Biochemist: The target is a tRNA endonuclease-like protein from unclassified Caudoviricetes: MMTSKPHYVEYYYPDREDKRKELSHMISSANWMKYHHPELPFCHVPNEGMIPVQYREQLLSSGMKPGCSDFLLLAPRHGFTYAAIELKRATKDISSPVSDKQIEWLKACRAEGACSVVCYGFKSFKVFVEWYLN

The starting nanobody, numbered sequentially along its chain, is: QVQLQESGGGLVQAGGSLRLSCAASGSIARFFLVDWDRQAPGKQRELVATIFKSGIIDYADSVKGRFTISRDNAKNTVYLQMNSLKPEDTAVYYCNALEMRTPAEGTNYWGQGTQVTVSS

Predicted starting complex, target first:
């Protein structure tokens, strides 16, 4: 199911037996993009929690943005300039909530013409990207 | 209103093969994706395979290399070829199609299911 939220679109097409942690969904999504869409400018943007504490101040001072979406797909489609994609676990009951910083980022991207989305797991990511690119 | 009907299930010994069919009452060319799901007794449904309108195909890890999803638009049918069957593949198999005109206007169609039983 796709649901319009105030500042992003939610993609909820869960694989309900998929209990993997968020990082595993990120790895699957990145590998899937590499295999099926290797020509597109797409990247994972590491968040603050993936960085050793001794480097966080340095990275924040050099422009790391708390709440930045997990992925950027830098291809214009459907009148959008790019997609800003936040990835969660497969179902809402095991996922962390979309934080205020994540909402702020997605809202800002949308104001600059992005397709801002939250995808619940690898299955929802695939549904969104297949729609976005076609 | 599109109707989906699964067929091709049955009883088979471990190591055997079956081909499931999901026949649609209308054109399958407009489906955004078709899934095969399965549900074993006492378990939740799980995703087995997906074919997107674009032709992209994905499989659950538990069936990779053994199962093949395909479609025939002329026959309005999606297939699941199941090889090297194991007792743990025993389940009711469902096809489900998503038709999506816009991101907000998705419609799901579900079949009634077909029983697959794999004996040891």
């Amino acid at each position: 199911m796709m649901t319009s939220k105030p500042h992003y679109v939610e993609y909820y097409y869960p694989d309900r037996e998929d209990k993997r942690k968020e990082l595993s969904h990120m790895i699957s999504s990145a590998n899937w993009m590499k295999y099926h869409h290797p020509e597109l400018p797409f990247c994972h943007v590491p968040n603050e929690g993936m960085i050793p504490v001794q480097y966080r101040e340095q990275l924040l001072s050099s422009g790391m943005k708390p709440g930045c979406s997990d992925f950027l797909l830098l291809a214009p489609r459907h009148g959008f300039t790019y997609a800003a994609i936040e990835l969660k676990r497969a179902t809402k009951d095991i996922s962390s909530p979309v934080s205020d910083k994540q909402i702020e980022w997605l809202k800002a991207c949308r104001a600059e013409g992005a397709c801002s989305v939250v995808c619940y797991g690898f299955k929802s990511f695939k549904v969104f990207v297949e729609w976005y690119l076609n | 209103q599109v109707q989906l009907q699964e067929s091709g299930g049955g009883l088979v010994q471990a190591g055997g093969s079956l081909r499931l069919s999901c026949a649609a009452s209308g054109s399958i060319a407009r489906f955004f994706l078709v899934d095969w799901d399965r549900q074993a007794p006492g378990k939740q449904r799980e995703l087995v395979a997906t074919i997107f309108k674009s032709g992209i195909i994905d499989y659950a890890d538990s069936v990779k290399g053994r199962f093949t999803i395909s479609r025939d638009n002329a026959k309005n049918t999606v297939y699941l070829q199941m090889n090297s069957l194991k007792p743990e593949d025993t389940a009711v198999y469902y096809c489900n199609a998503l038709e999506m005109r816009t991101p907000a206007e998705g419609t799901n169609y579900w079949g009634q299911g077909t029983q697959v039983t794999v004996s040891s």

All structures and binding changes here are computed predictions, not measurements.

In the binder's CDR3, L98 rests against target Y13, and P103 against target M2 and W131. Is weaker binding predicted with L98Y and P103I?

Structural biologist: Yes, much weaker binding is predicted. No reliable pose emerges, so contacts can't tell us which substitution is responsible.

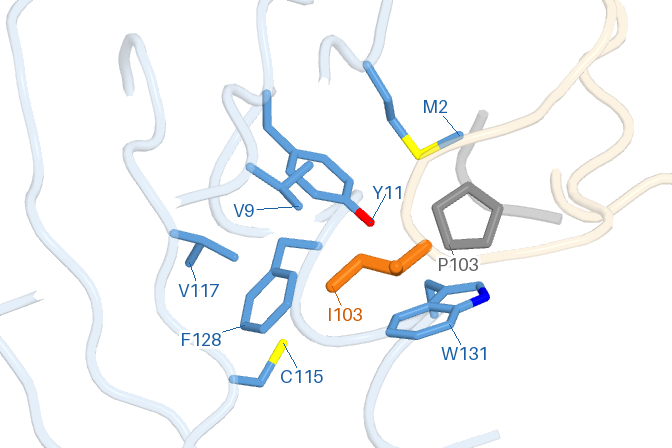
Binder P103I near target M2, V9 and W131, with the old side chain gray, the new one orange and target residues blue. Each close-up shows one of several predicted models, with close polar atoms joined by dashes; the discussion ignores those that don't recur across predictions.

Biochemist: Binder F32 in CDR1 touches target V127, E130 and W131, while F52 in CDR2 meets target K126 and E130. Would dropping F32V with F52M mean missing a better binder?

Structural biologist: No, predicted binding declines sharply. The binder's placement is uncertain, but removing two aromatic rings may leave that target helix poorly covered.

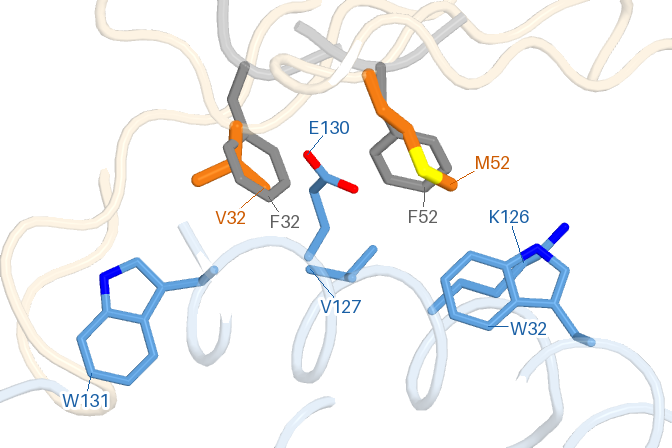
Binder F32V and F52M with target K126, V127, E130 and W131.

Biochemist: In CDR2, D58 hydrogen-bonds to target W32 and forms a salt bridge with target K126. Take D58E with P103F, replacing the proline beside target M2 and W131: gain, loss, or wash?

Structural biologist: A large predicted loss. Both side chains grow, but without a trustworthy pose I can't blame either.

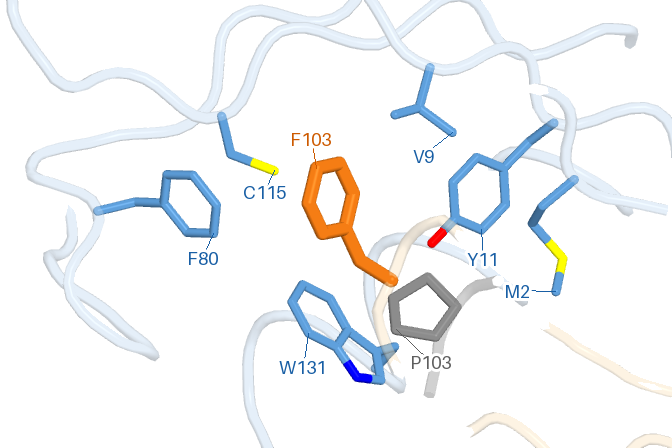
Binder P103F with target V9, F80, C115 and W131.

Biochemist: Binder F32 and P103 both touch target W131. Say whether F32H with P103F raises binding.

Structural biologist: It does, greatly, in the prediction, and this becomes the working design. H32 hydrogen-bonds to the backbone of target V127 while still contacting E130 and W131. F103 nestles among target V9, F80, C115, V117 and W131, with a backbone hydrogen bond to Y11. Binder L33, T50 and M100 also gain contacts with target V127, K123 and Y11, respectively.

The phenyl ring probably fills a hydrophobic pocket beyond proline's reach. Still, P103F fares badly alongside D58E, so its partner matters and neither substitution earns sole credit.

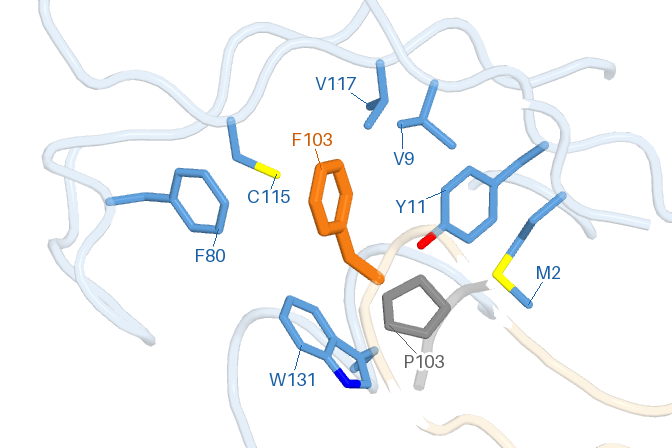
Binder P103F with target V9, Y11, F80, C115, V117 and W131.

Biochemist: L33 in CDR1 now touches target V127, and binder F52 lies against target K126 and E130. Is weaker binding predicted for L33Y with F52W?

Structural biologist: No, better binding is predicted, and both join the working design. Y33 contacts target K123 and V127, while W52 spans target K123, K126, V127 and E130. The larger rings plausibly cover the helix more fully, outweighing the loss of hydrogen bonds from binder T50 and D58 and of F103's contact with target V117.

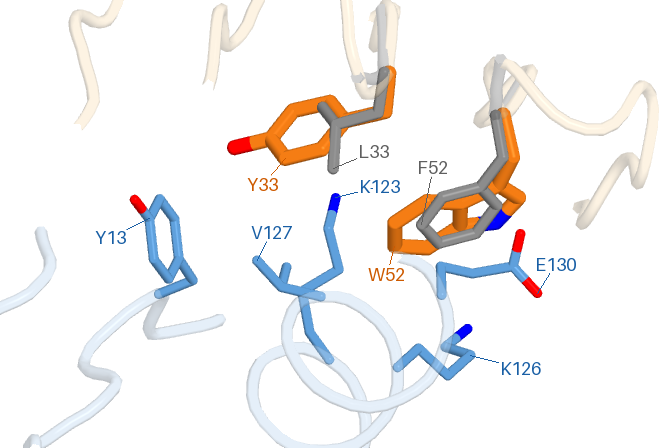
Binder L33Y and F52W with target K123, K126, V127 and E130.

Biochemist: In CDR3, F103 occupies the pocket and G106 grazes target M2. I'm tempted to drop F103M with G106L. Would I miss a better binder?

Structural biologist: No, modelled binding falls steeply, with no dependable pose. Methionine may fill the pocket less well, or the loop may need glycine's flexibility.

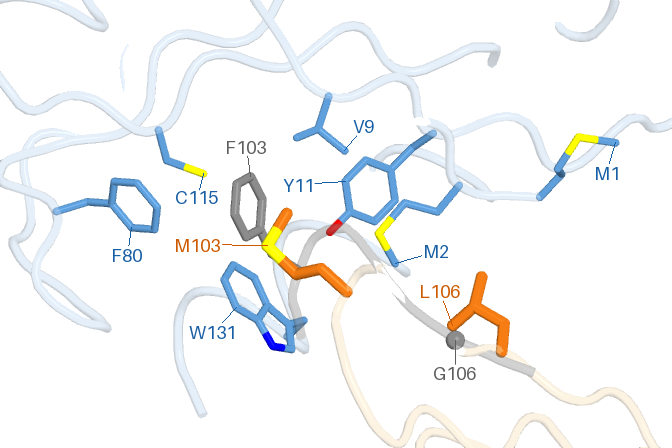
Binder F103M and G106L with target M2, V9, F80 and W131.

Biochemist: H32Y replaces the histidine bonded to target V127, and F103A removes the ring from the pocket. Gain, loss, or wash?

Structural biologist: A heavy computed loss. The new contacts are uncertain, though alanine would presumably leave the pocket mostly empty.

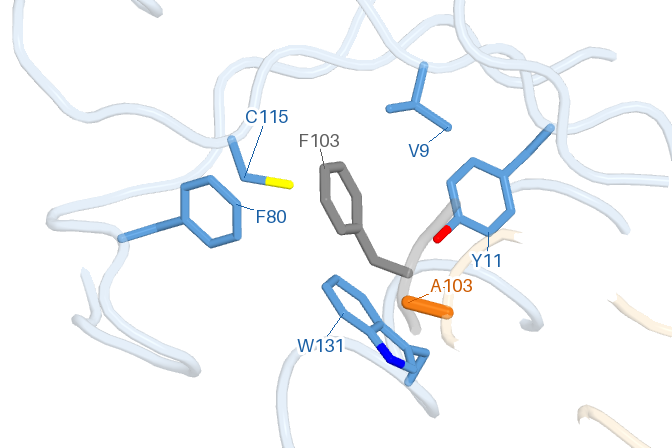
Binder F103A with target V9, F80, C115 and W131.

Biochemist: At those same helix and pocket contacts, say whether H32Y with F103M raises binding.

Structural biologist: It doesn't; expected binding is far lower, again without a settled pose. Methionine in place of alanine fails to rescue the design, but H32Y could be hurting both.

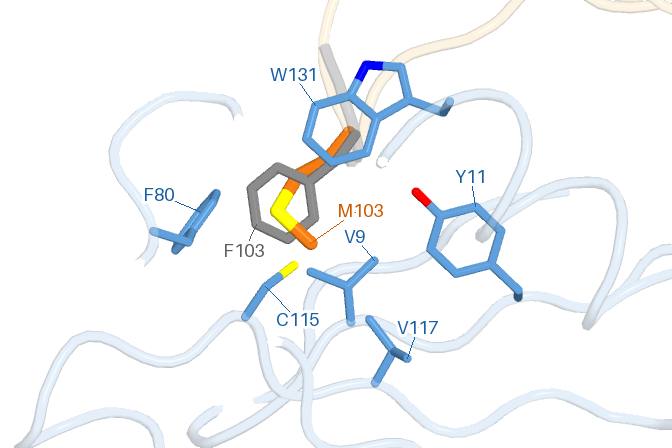
Binder F103M with target V9, F80, V117 and W131.

Biochemist: D35 in CDR1 forms a salt bridge with target K123, and E105 in CDR3 brushes target M2. Is weaker binding expected with D35E and E105W?

Structural biologist: Yes, far weaker binding is predicted. E35 keeps the bridge, and W105 only skims target M2 and Y13. Although binder Q44 and D58 gain hydrogen bonds, W52, F103 and A104 lose contact with target K123, F80 and V9, respectively. The bulkier pair may nudge the binder out of its close fit.

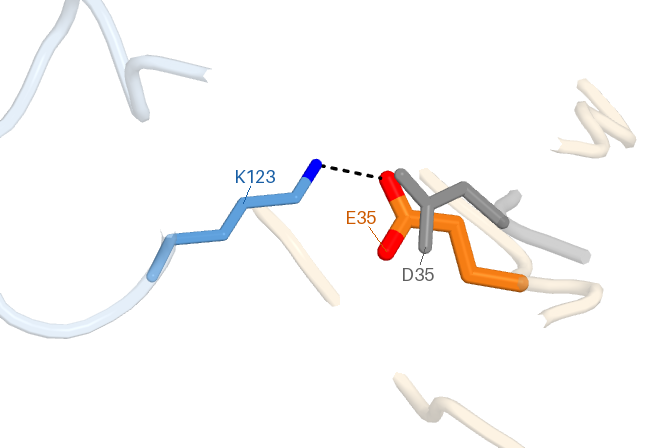
Binder D35E with target K123.

Biochemist: Binder L98 lies against target M2 and Y13, and F103 sits in the pocket. Would skipping L98V with F103W mean missing a better binder?

Structural biologist: No, predicted binding drops substantially. W103 retains the pocket contacts and adds target R110 and V117, but V98 hardly reaches target M2 and Y13. Valine may be too short, or tryptophan may fit awkwardly despite touching more.

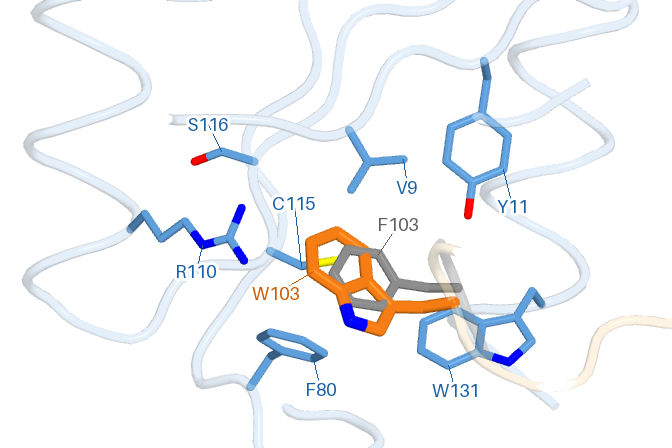
Binder F103W with target V9, F80, R110, C115 and W131.

Biochemist: D35G removes the bridge to target K123, and T102P changes a CDR3 residue lightly touching target M2 and W131. Quick check: gain, loss, or wash?

Structural biologist: A large modelled loss, with no convincing placement. The missing charge could be responsible, as could proline's constraint on the loop.

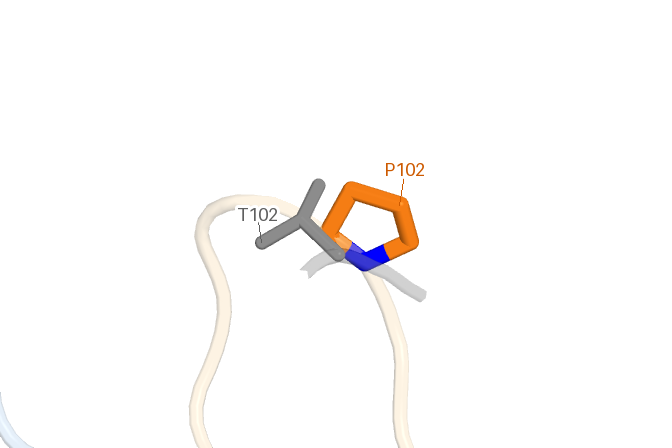
Binder T102P, with no target residue close enough to draw.

Biochemist: Binder D58 pairs with target K126, and F103 contacts target V9, F80, C115 and W131. Say whether D58V with F103E raises binding.

Structural biologist: It doesn't; predicted binding is much lower. The pose is unresolved, but losing a salt bridge and offering a charge to a hydrophobic pocket both seem costly.

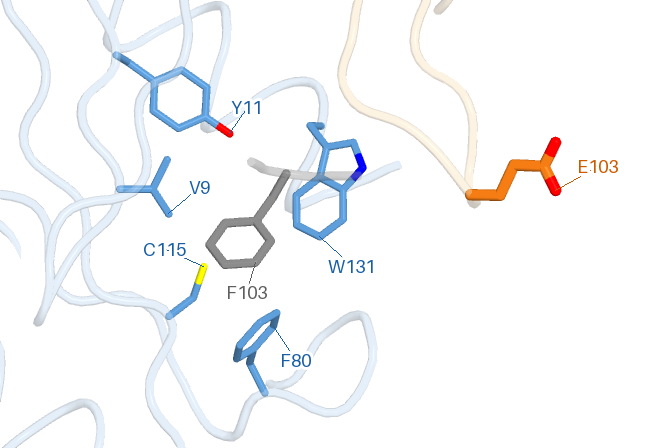
Binder F103E, overlaid on the working design's pose, with target V9, F80, C115 and W131.

Biochemist: I56 in CDR2 leans on target W32 and H36, and binder L98 on target M2 and Y13. Is the design with I56H and L98T expected to bind less well?

Structural biologist: Yes, much weaker binding is expected. There is no clear pose to interpret, though both sites may prefer nonpolar side chains.

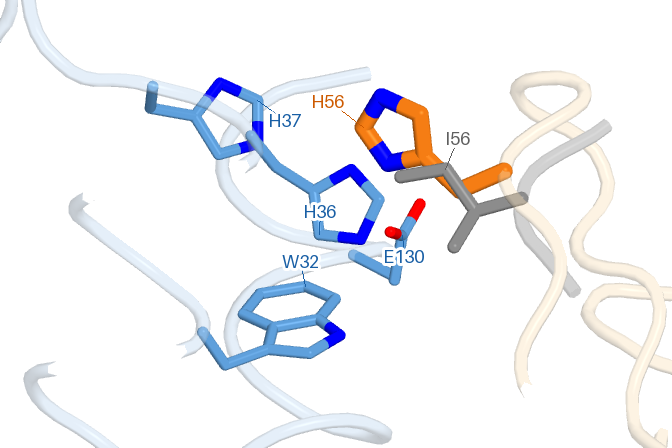
Binder I56H with target W32, H36 and H37.

Biochemist: Binder W52 covers the target helix from K123 to E130, while N108 in CDR3 just reaches target Y13. If I drop W52E with N108Y, do I miss a better binder?

Structural biologist: No, computed binding declines steeply, and the placement is unreliable. Glutamate gives up the broad ring and might be repelled by target E130, though N108Y could contribute too.

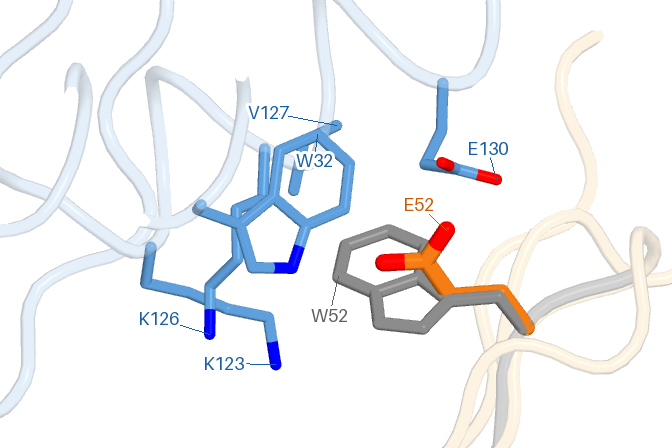
Binder W52E, overlaid on the working design's pose, with target K123, K126, V127 and E130.

Biochemist: In CDR2, T50 grazes target K123 and D58 bridges to target K126. T50G with D58E: gain, loss, or wash?

Structural biologist: A large predicted loss. E58 keeps the bridge and touches target W32, while G50 makes no lasting contact. Binder Y33 loses target K123 and V127, and W52 also loses target K123. Threonine may support those rings, or the longer acid may shift them.

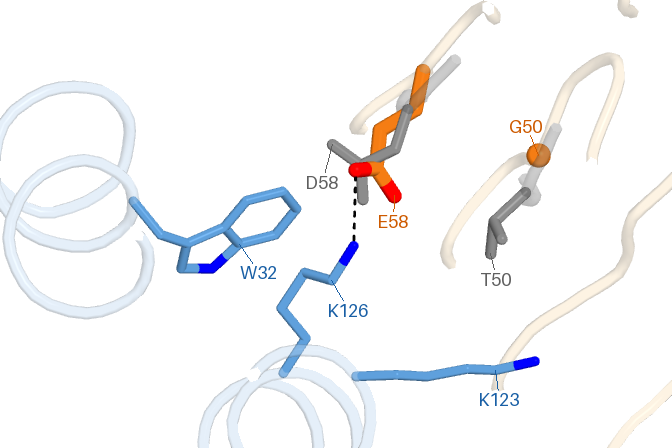
Binder T50G and D58E with target W32, K123 and K126.

Biochemist: Which design comes out best overall?

Structural biologist: The one carrying F32H, L33Y, F52W and P103F, which has a confidently modelled interface and is predicted to bind far better than the start: QVQLQESGGGLVQAGGSLRLSCAASGSIARFHYVDWDRQAPGKQRELVATIWKSGIIDYADSVKGRFTISRDNAKNTVYLQMNSLKPEDTAVYYCNALEMRTFAEGTNYWGQGTQVTVSS

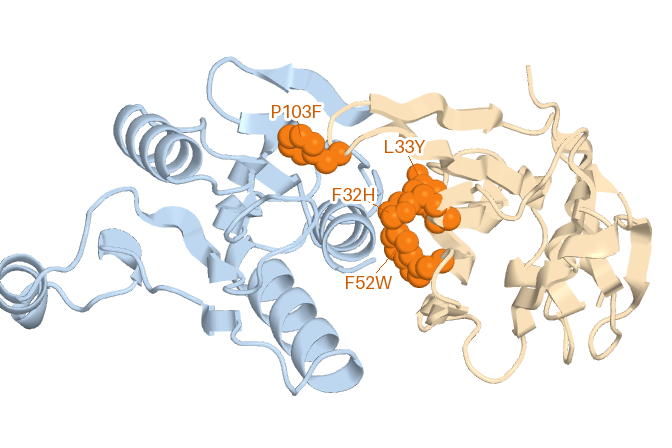
The final complex, with the target pale blue, the binder pale orange and side chains that differ from the start as orange spheres.

Biochemist: So what does this target want from a binder?

Structural biologist: The predictions favor aromatic coverage of two patches. Binder F103 fills the pocket lined by target V9, F80, C115 and W131. Binder H32, Y33 and W52 cover the target helix from K123 to E130, with the histidine adding a hydrogen bond to its backbone.

Around these, they favor short acids at binder 35 and 58, facing target K123 and K126. They also favor aliphatic side chains at binder 56, against target W32 and H36, and at binder 98, against target M2 and Y13.

They argue against replacing F103, stripping rings from the helix contact, lengthening or removing the acids, and making the hydrophobic contacts polar. Because the substitutions come in pairs, each preference for a single position remains an inference.